The starting design is a three-helix minibinder of 67 residues, set against a MarR-family transcriptional regulator from Thermotogota. All structures and outcomes here are computed, and none is backed by experiment.

Target: MKQPFERILREICFMVKVEGRKVLRDFGITPAQFDILQKIYFEGPKRPGELSVLLGVAKSTVTGLVKRLEADGYLTRTPDPADRRAYFLVITRKGEEVIEKVIERRENFIEKITSDLGKEKSSKILDYLKELKGVMERNFSKQ

Starting design: MTDEERREVEHLARQFNGWARVAERFRGDPSSSEYLALVFYQAVLFAELVRRIGAEGAREIIEELRN

Here is the predicted structure of the unmutated complex.
Amino acid sequence: MKQPFERILREICFMVKVEGRKVLRDFGITPAQFDILQKIYFEGPKRPGELSVLLGVAKSTVTGLVKRLEADGYLTRTPDPADRRAYFLVITRKGEEVIEKVIERRENFIEKITSDLGKEKSSKILDYLKELKGVMERNFSKQ
Amino acid sequence: MTDEERREVEHLARQFNGWARVAERFRGDPSSSEYLALVFYQAVLFAELVRRIGAEGAREIIEELRN
Repeated sequence: MKQPFERILREICFMVKVEGRKVLRDFGITPAQFDILQKIYFEGPKRPGELSVLLGVAKSTVTGLVKRLEADGYLTRTPDPADRRAYFLVITRKGEEVIEKVIERRENFIEKITSDLGKEKSSKILDYLKELKGVMERNFSKQ
Repeated sequence: MTDEERREVEHLARQFNGWARVAERFRGDPSSSEYLALVFYQAVLFAELVRRIGAEGAREIIEELRN
């Protein structure tokens, strides 16, 4: 491979993701449980069946992952108006705090990195990253 | 407003926007009882936001946190 752009970008994204998720040990939340919280946080309430499809796992697996999240107050249930036997999983304020602490840790990590790079280099990189993000967003939304 | 109060308001606004996204899947039949129940969830959340920060504040935070 002689085009390192994809490799470097992928490695950077991986390091940021891993760093933020170190916080999950403090909450006793598995990566799979965090994926559930994150989907609901960013996309809104979800049925267990929707999460089963999105995560590529059986509905019974989703139910098991959710059980502890509910017991610890990270999620709650709201009746599904389309089906009285069904429910939506809804993130609580406590669940939102988990997402926010992961983000905060990622921000603190990046703060250390940009401090080591220096203000001038960091500012230039940020400007180019904003341009890259803009181009990607335009191409992503065309699909 | 305290940091705690701000976080509570932001939570309510995110919940409003979350239910709005769910309701989009039912918009094809705006008279359906399912759609109306989802709109009711939004109305309850909006009313609580209005109680805490007023109608203009509620509209502003909902829009700010929409994405």

Residues belong to the binder unless marked as the target's. Helix 1 begins with polar contacts: Glu4 pairs with target Arg93, His11 with target Glu96 and Arg14 with target Glu100. Further along, Trp19 and Val22 cover target Pro45 and Phe88. Helix 2 rests against the loop carrying target Pro81.

Problem: In round 1, what do Glu4Trp, Glu8Tyr and Trp19Gln do to helix 1?

Solution: They bring a large predicted loss, with no reliable pose. Glutamine is a smaller, polar substitute for the ring lying on target Pro45, Thr78, Phe88 and Val90, and Trp4 cannot form a salt bridge with target Arg93. Either could contribute.

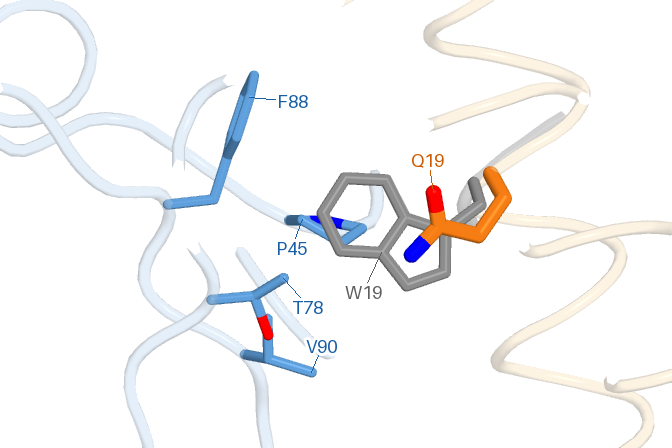
Trp19Gln is overlaid on the earlier pose, with the old side chain gray, the new one orange, and target Pro45, Thr78, Phe88 and Val90 blue. Dashes in these pictures mark polar contacts in a single prediction; the text follows the consensus of the predictions, so the two can differ.

Problem: Round 2 combines Glu4Gln and Arg25Val in helix 1 with Tyr41Ile in helix 2. What follows?

Solution: The variant scores far below the parent and cannot be placed with confidence. It removes the charges that paired with target Arg93 and Glu50, and isoleucine has no hydroxyl to offer the backbone of target Pro79. Their separate costs are unknown.

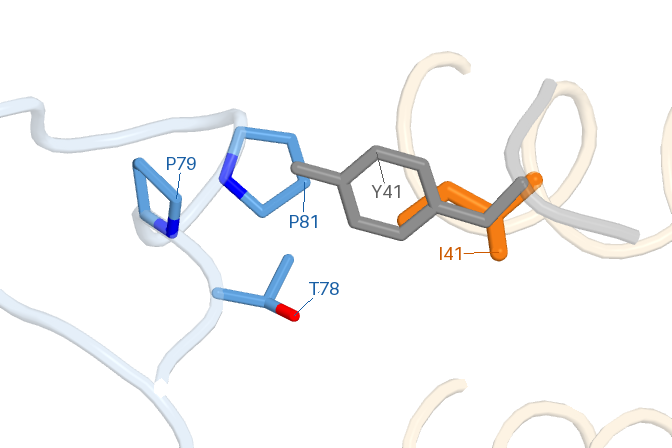
Tyr41Ile is shown beside target Thr78, Pro79 and Pro81.

Problem: How does round 3 fare with Pro30Arg, in the loop after helix 1?

Solution: Predicted affinity is higher, and this becomes the parent. Neither residue holds a steady contact with the target, so the effect is probably indirect, perhaps through a less constrained loop. Nearby, Arg25 trades its salt bridge with target Glu50 for a hydrogen bond to the backbone of target Glu43.

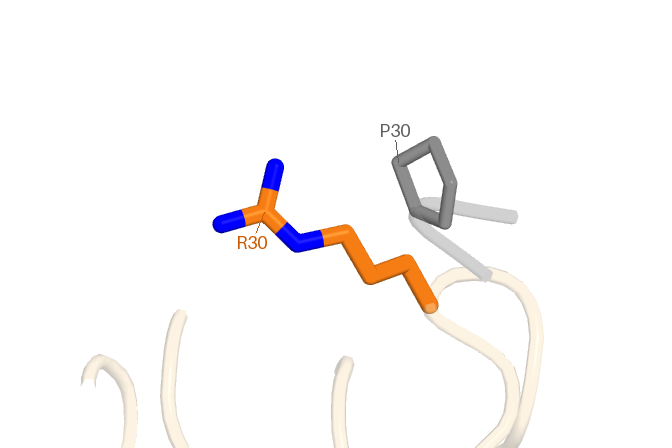
Pro30Arg is shown with no target residue near enough to draw.

Problem: What comes of Arg14Lys, Trp19Thr and Tyr41Met, spanning helices 1 and 2, in round 4?

Solution: The set is expected to reduce affinity. The pose changes, and none of the new residues keeps a steady contact. Lysine retains the charge but not the salt bridge to target Glu100, while the loss of both aromatic rings plausibly leaves too little to cover target Thr78 and its neighbors.

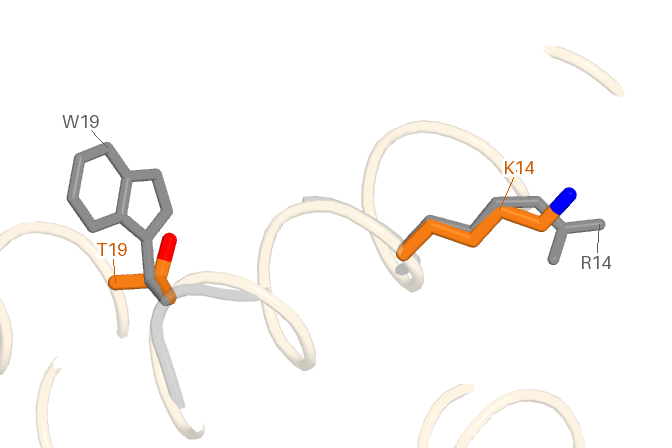
Trp19Thr and Arg14Lys are shown with the old binder overlaid on the new pose and no target residue in range.

Problem: Round 5 puts Glu34Val, Leu38Ile and Tyr41Glu into helix 2. How does it compare?

Solution: Predicted affinity is far lower, and no dependable pose emerges. Valine cannot replace Glu34's salt bridge with target Arg47, and glutamate brings a charge where a ring lay against target Thr78 and Pro81. Isoleucine also reshapes the side chain that met target Phe88.

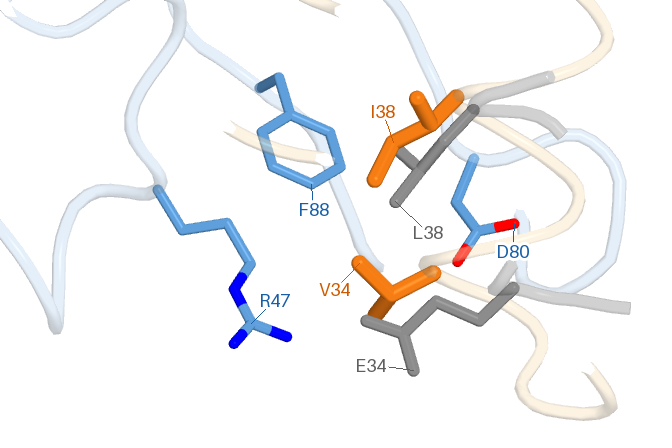
Glu34Val and Leu38Ile are shown with target Arg47, Asp80 and Phe88.

Problem: What happens in round 6, with Arg21Gly and Val22Phe in helix 1 and Glu34Ser in helix 2?

Solution: The result is a large predicted loss, with the binder's placement uncertain. Glycine removes the side chain that bonded to the backbone of target Phe42, and serine gives up the charge facing target Arg47. Phenylalanine may also crowd the spot valine filled beside target Pro45.

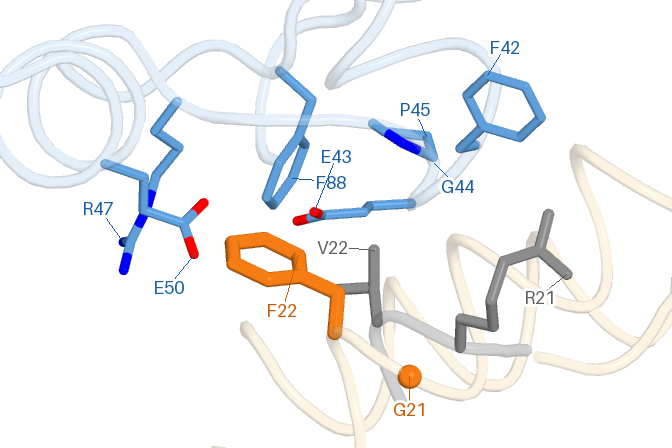
Val22Phe and Arg21Gly are shown among target Phe42, Glu43, Gly44, Pro45, Arg47, Glu50 and Phe88.

Problem: Round 7 joins Leu38Gly in helix 2 to Gly57Ala and Glu63Ala in helix 3. What is the effect?

Solution: It scores far above the parent and replaces it. Leu38's contact with target Phe88 disappears, and none of the new residues steadily touches the target. Elsewhere, Ser33 gains hydrogen bonds to target Arg47 and Asp80, Arg14 leaves target Tyr41 and pairs with target Glu96, and Trp19 leaves target Val90. Removing leucine may let helix 2 settle differently, though the alanines could also help the fold.

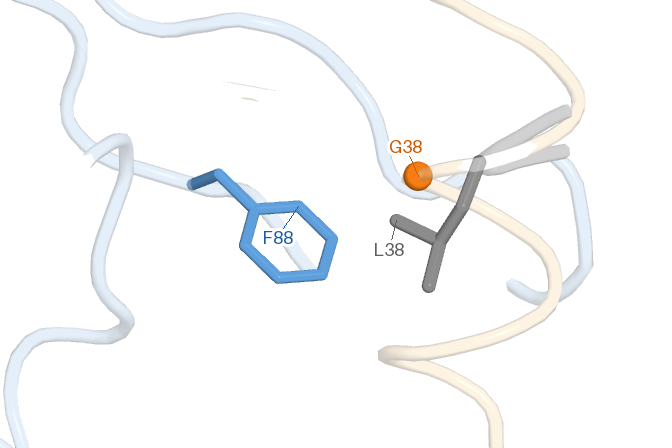
Leu38Gly is shown next to target Phe88.

Problem: Round 8 introduces Glu34Pro and Ala47Pro in helix 2 and Asn67Arg at the C-terminus. Where does it land?

Solution: It scores about level with the parent, which stays. Pro34 loses the salt bridge but lies against target Arg47 and Phe88, which may compensate. Proline is often tolerated near the start of a helix. Pro47 and Arg67 make no lasting target contact.

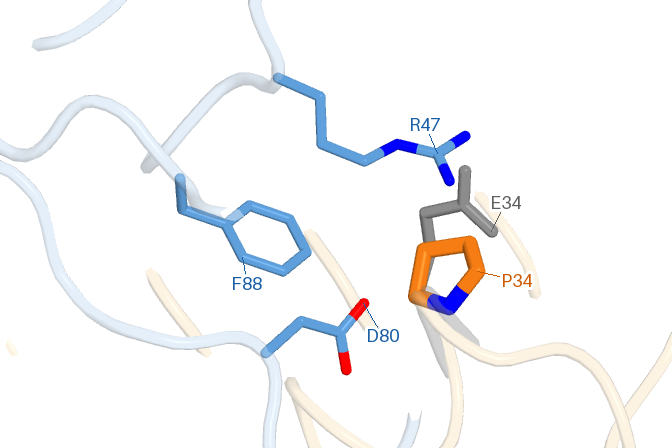
Glu34Pro is shown with target Arg47, Asp80 and Phe88.

Problem: How do Arg21Trp, Val22Phe and Phe26Lys, late in helix 1, perform in round 9?

Solution: They are expected to reduce affinity sharply. Trp21 bonds to the backbone of target Glu43, but arginine's bonds to the backbone of target Tyr41 and Phe42 are gone. Phe22 reaches target Phe88 while leaving target Gly44, and Lys26 makes no steady contact. The bulky rings may suit this loop poorly, but neither is tested alone.

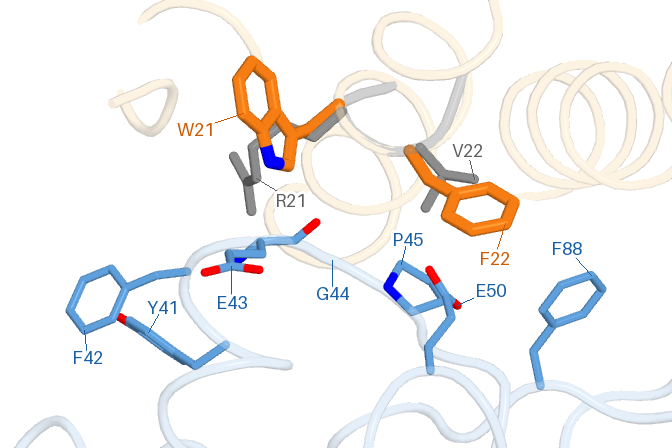
Arg21Trp and Val22Phe are shown with target Tyr41, Phe42, Glu43, Gly44, Pro45, Glu50 and Phe88.

Problem: What does Tyr41Met do by itself in helix 2, in round 10?

Solution: Predicted affinity is lower. Methionine still touches target Thr78, but loses target Pro81 and the hydrogen bond to the backbone of target Pro79. A flexible nonpolar chain apparently does only part of tyrosine's job.

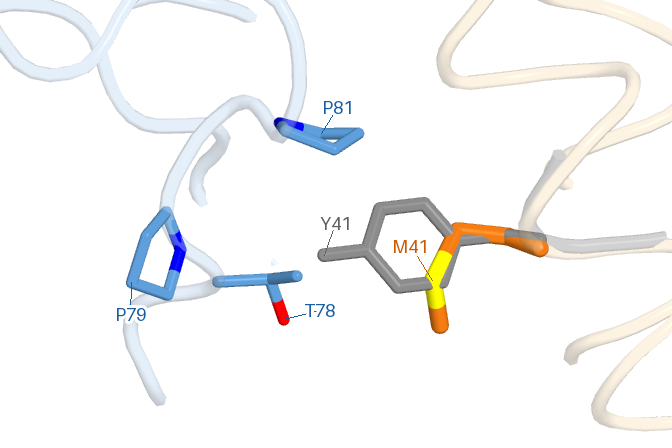
Tyr41Met is shown beside target Thr78, Pro79 and Pro81.

Problem: Round 11 tries Tyr41Leu at the same position. How does it compare?

Solution: This too scores below the parent. Leucine keeps target Pro81 and gives up target Thr78, the reverse of methionine. It likewise cannot donate a side-chain hydrogen bond to target Pro79.

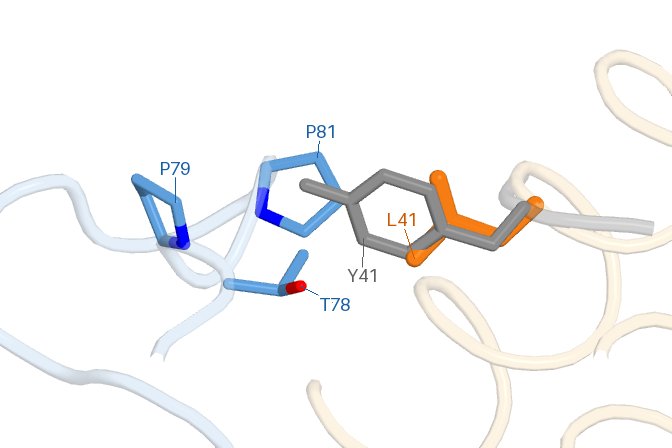
Tyr41Leu is shown with target Thr78, Pro79 and Pro81.

Problem: What follows in round 12 from Gly28Ala in the loop, Gln42Met in helix 2 and Ala63Glu in helix 3?

Solution: Predicted affinity is essentially unchanged, and the parent is kept. None of these positions steadily contacts the target before or after. Since glutamate returns without evident cost, Glu63Ala is unlikely to explain round 7.

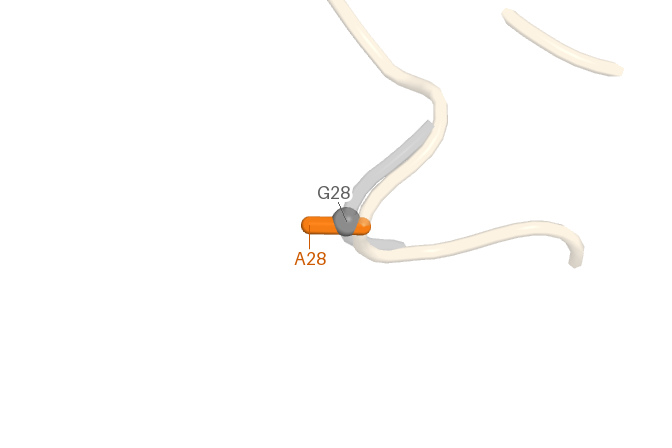
Gly28Ala is shown with no target residue close enough to include.

Problem: Round 13 makes the single substitution Phe40Ile in helix 2. What is the result?

Solution: It roughly ties with the parent and is not adopted. Isoleucine rests on target Pro81 as phenylalanine did, suggesting that this contact needs no aromatic ring.

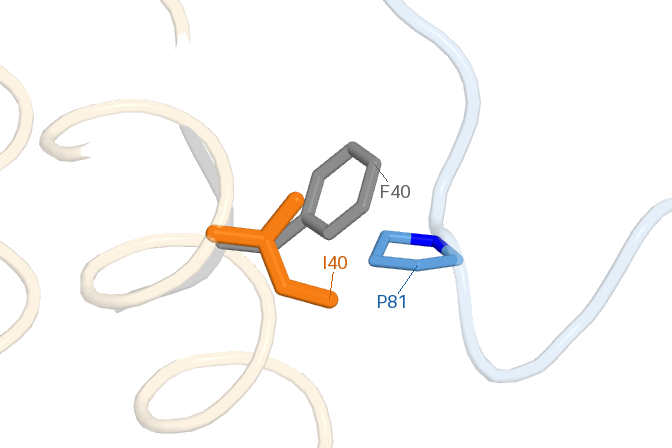
Phe40Ile is shown against target Pro81.

Problem: How does round 14 turn out, with Trp19Leu in helix 1, Ala37Trp in helix 2 and Asn67Trp at the C-terminus?

Solution: It gives a large predicted loss and no trustworthy pose. Leucine offers less surface to target Pro45, Thr78 and Phe88, while tryptophan may not fit where little Ala37 met target Pro81 and Phe88. Asn67 only grazed the target.

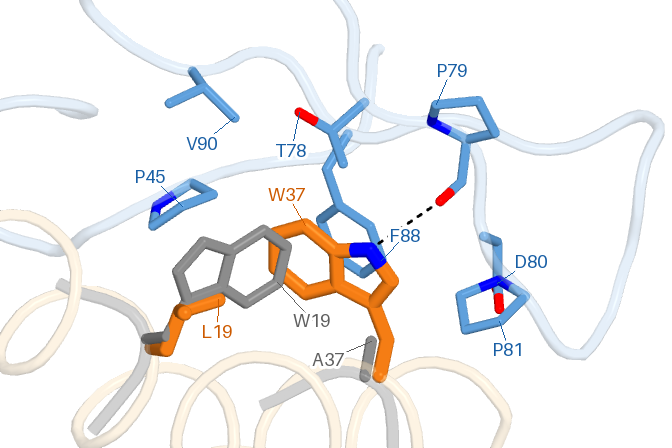
Ala37Trp and Trp19Leu are shown with target Pro45, Thr78, Pro79, Asp80, Pro81, Phe88 and Val90.

Problem: In round 15, what is the effect of Tyr41Asn in helix 2?

Solution: It is expected to reduce affinity. Asparagine can donate hydrogen bonds, but here it merely brushes target Thr78 and loses target Pro79 and Pro81. Taken with methionine and leucine, this suggests the site favors tyrosine's combination of reach, flat ring and hydroxyl.

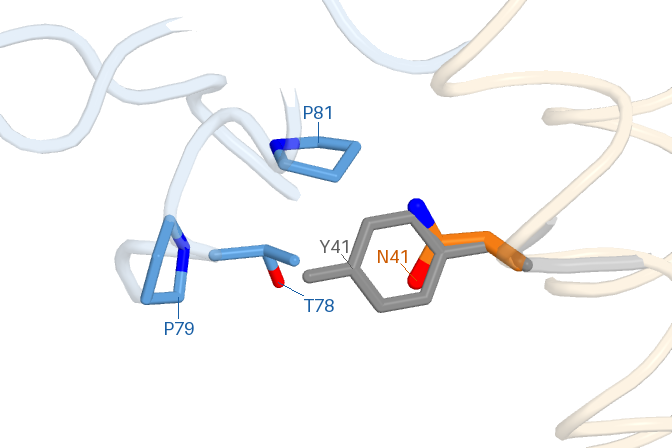
Tyr41Asn is shown near target Thr78, Pro79 and Pro81.

Problem: Round 16 combines Glu34Pro and Gly38Leu in helix 2 with Ala63Glu in helix 3. How does it fare?

Solution: It scores far below the parent. Pro34 leaves target Arg47 and Phe88 for target Pro81 and Ala82, and Leu38 lands on target Pro81, much as in the starting design. Glu4 also loses its salt bridge with target Arg93. Pro34 and Glu63 were tolerated in other combinations, so leucine is the likeliest cause, perhaps by displacing helix 2.

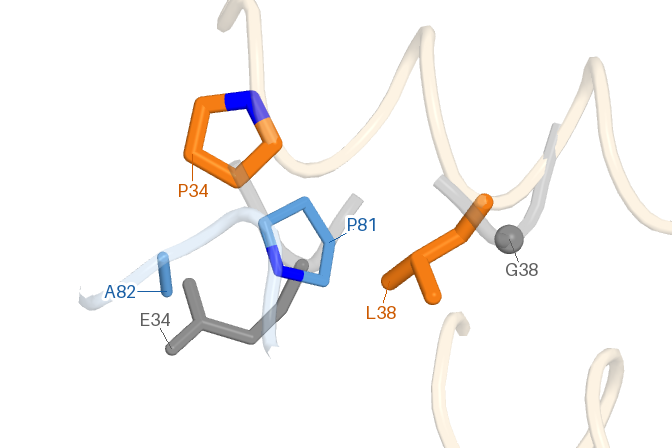
Glu34Pro and Gly38Leu are shown with target Pro81 and Ala82, the old binder overlaid on the new pose.

Problem: What do Arg14Asn, Trp19Phe and Arg21Pro, all in helix 1, do in round 17?

Solution: Predicted affinity is much lower, and the pose is unresolved. Asparagine cannot form Arg14's salt bridges with target Glu96 and Glu100. Proline removes Arg21's hydrogen-bonding side chain and may distort the helix. These changes obscure whether phenylalanine alone could replace Trp19.

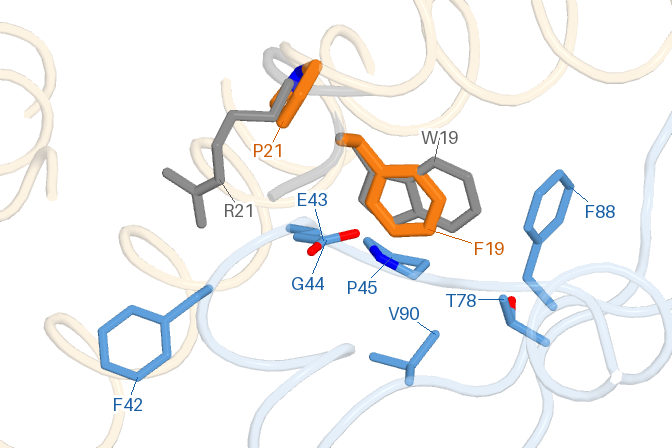
Trp19Phe and Arg21Pro are shown with target Phe42, Glu43, Gly44, Pro45, Thr78, Phe88 and Val90.

Problem: Round 18 places His11Gln, Arg14His and Trp19Val in helix 1. What comes of it?

Solution: There is a large predicted loss, with no convincing placement. Glutamine replaces a ring that lay on target Thr92, Arg93 and Glu96. Histidine is shorter than Arg14 and mostly neutral, a poor match for the target's glutamates, and valine is far smaller than Trp19. All could contribute.

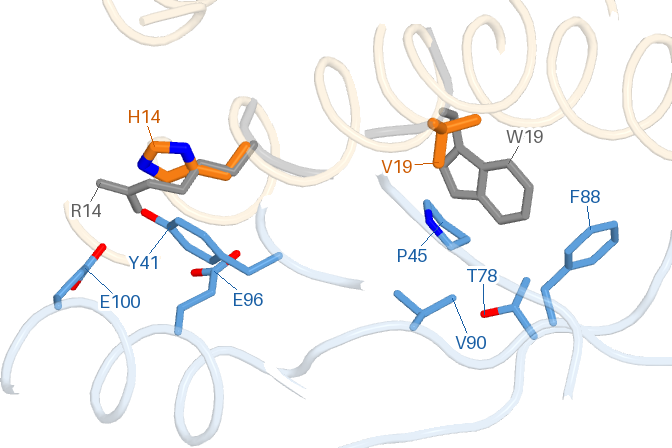
Trp19Val and Arg14His are overlaid on the earlier pose with target Tyr41, Pro45, Thr78, Phe88, Val90, Glu96 and Glu100.

Problem: How does round 19 compare, with Ser33Asn, Glu34Asp and Phe40Ile in helix 2?

Solution: The set is expected to enhance affinity and is adopted. Asn33 exchanges hydrogen bonds with target Arg47 and Asp80 for contact with target Ala82. Asp34 keeps the salt bridge to target Arg47 and the contact with target Phe88, despite nearing the like-charged target Glu50. Ile40 stays on target Pro81 and made little difference alone, which points toward positions 33 and 34, though the contacts do not clearly explain the gain.

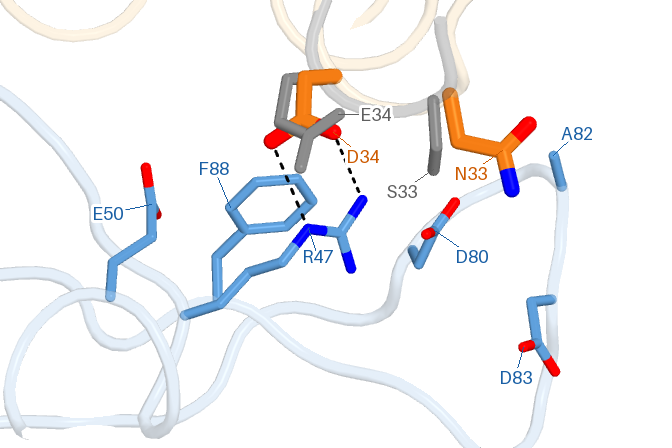
Ser33Asn and Glu34Asp are shown with target Arg47, Glu50, Asp80, Ala82, Asp83 and Phe88.

The round 19 design is the best overall, scoring far above the start with a confidently predicted interface. It carries Pro30Arg, Ser33Asn, Glu34Asp, Leu38Gly, Phe40Ile, Gly57Ala and Glu63Ala.

Final design: MTDEERREVEHLARQFNGWARVAERFRGDRSSNDYLAGVIYQAVLFAELVRRIGAEAAREIIAELRN

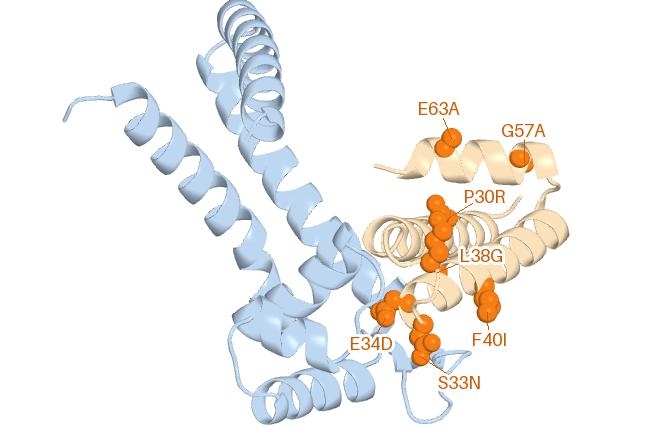
The final complex shows the target in pale blue, the binder in pale orange, and side chains that differ from the start as orange spheres.

The predictions favor keeping Trp19 over target Pro45, Thr78 and Phe88, with compact Val22 beside it and polar contacts along the rest of helix 1. There, Glu4 meets target Arg93, His11 and Arg14 meet the target's Glu96 and Glu100 patch, and Gln15, Arg21 and Arg25 bond to the target's backbone. The evidence for these positions comes from grouped substitutions or retained contacts.

On helix 2, the clearest preference is Tyr41, whose ring and hydroxyl engage target Thr78, Pro79 and Pro81. The predictions also favor small residues at 37 and especially 38, a nonpolar residue at 40, and Asn33 with Asp34 facing target Ala82 and Arg47, although proline can be tolerated at 34. Arginine is preferred to proline at loop position 30. They argue against replacing Tyr41, shrinking Trp19, stripping the arginines from helix 1, or adding bulk where the binder approaches target Pro45, Pro81 and Phe88.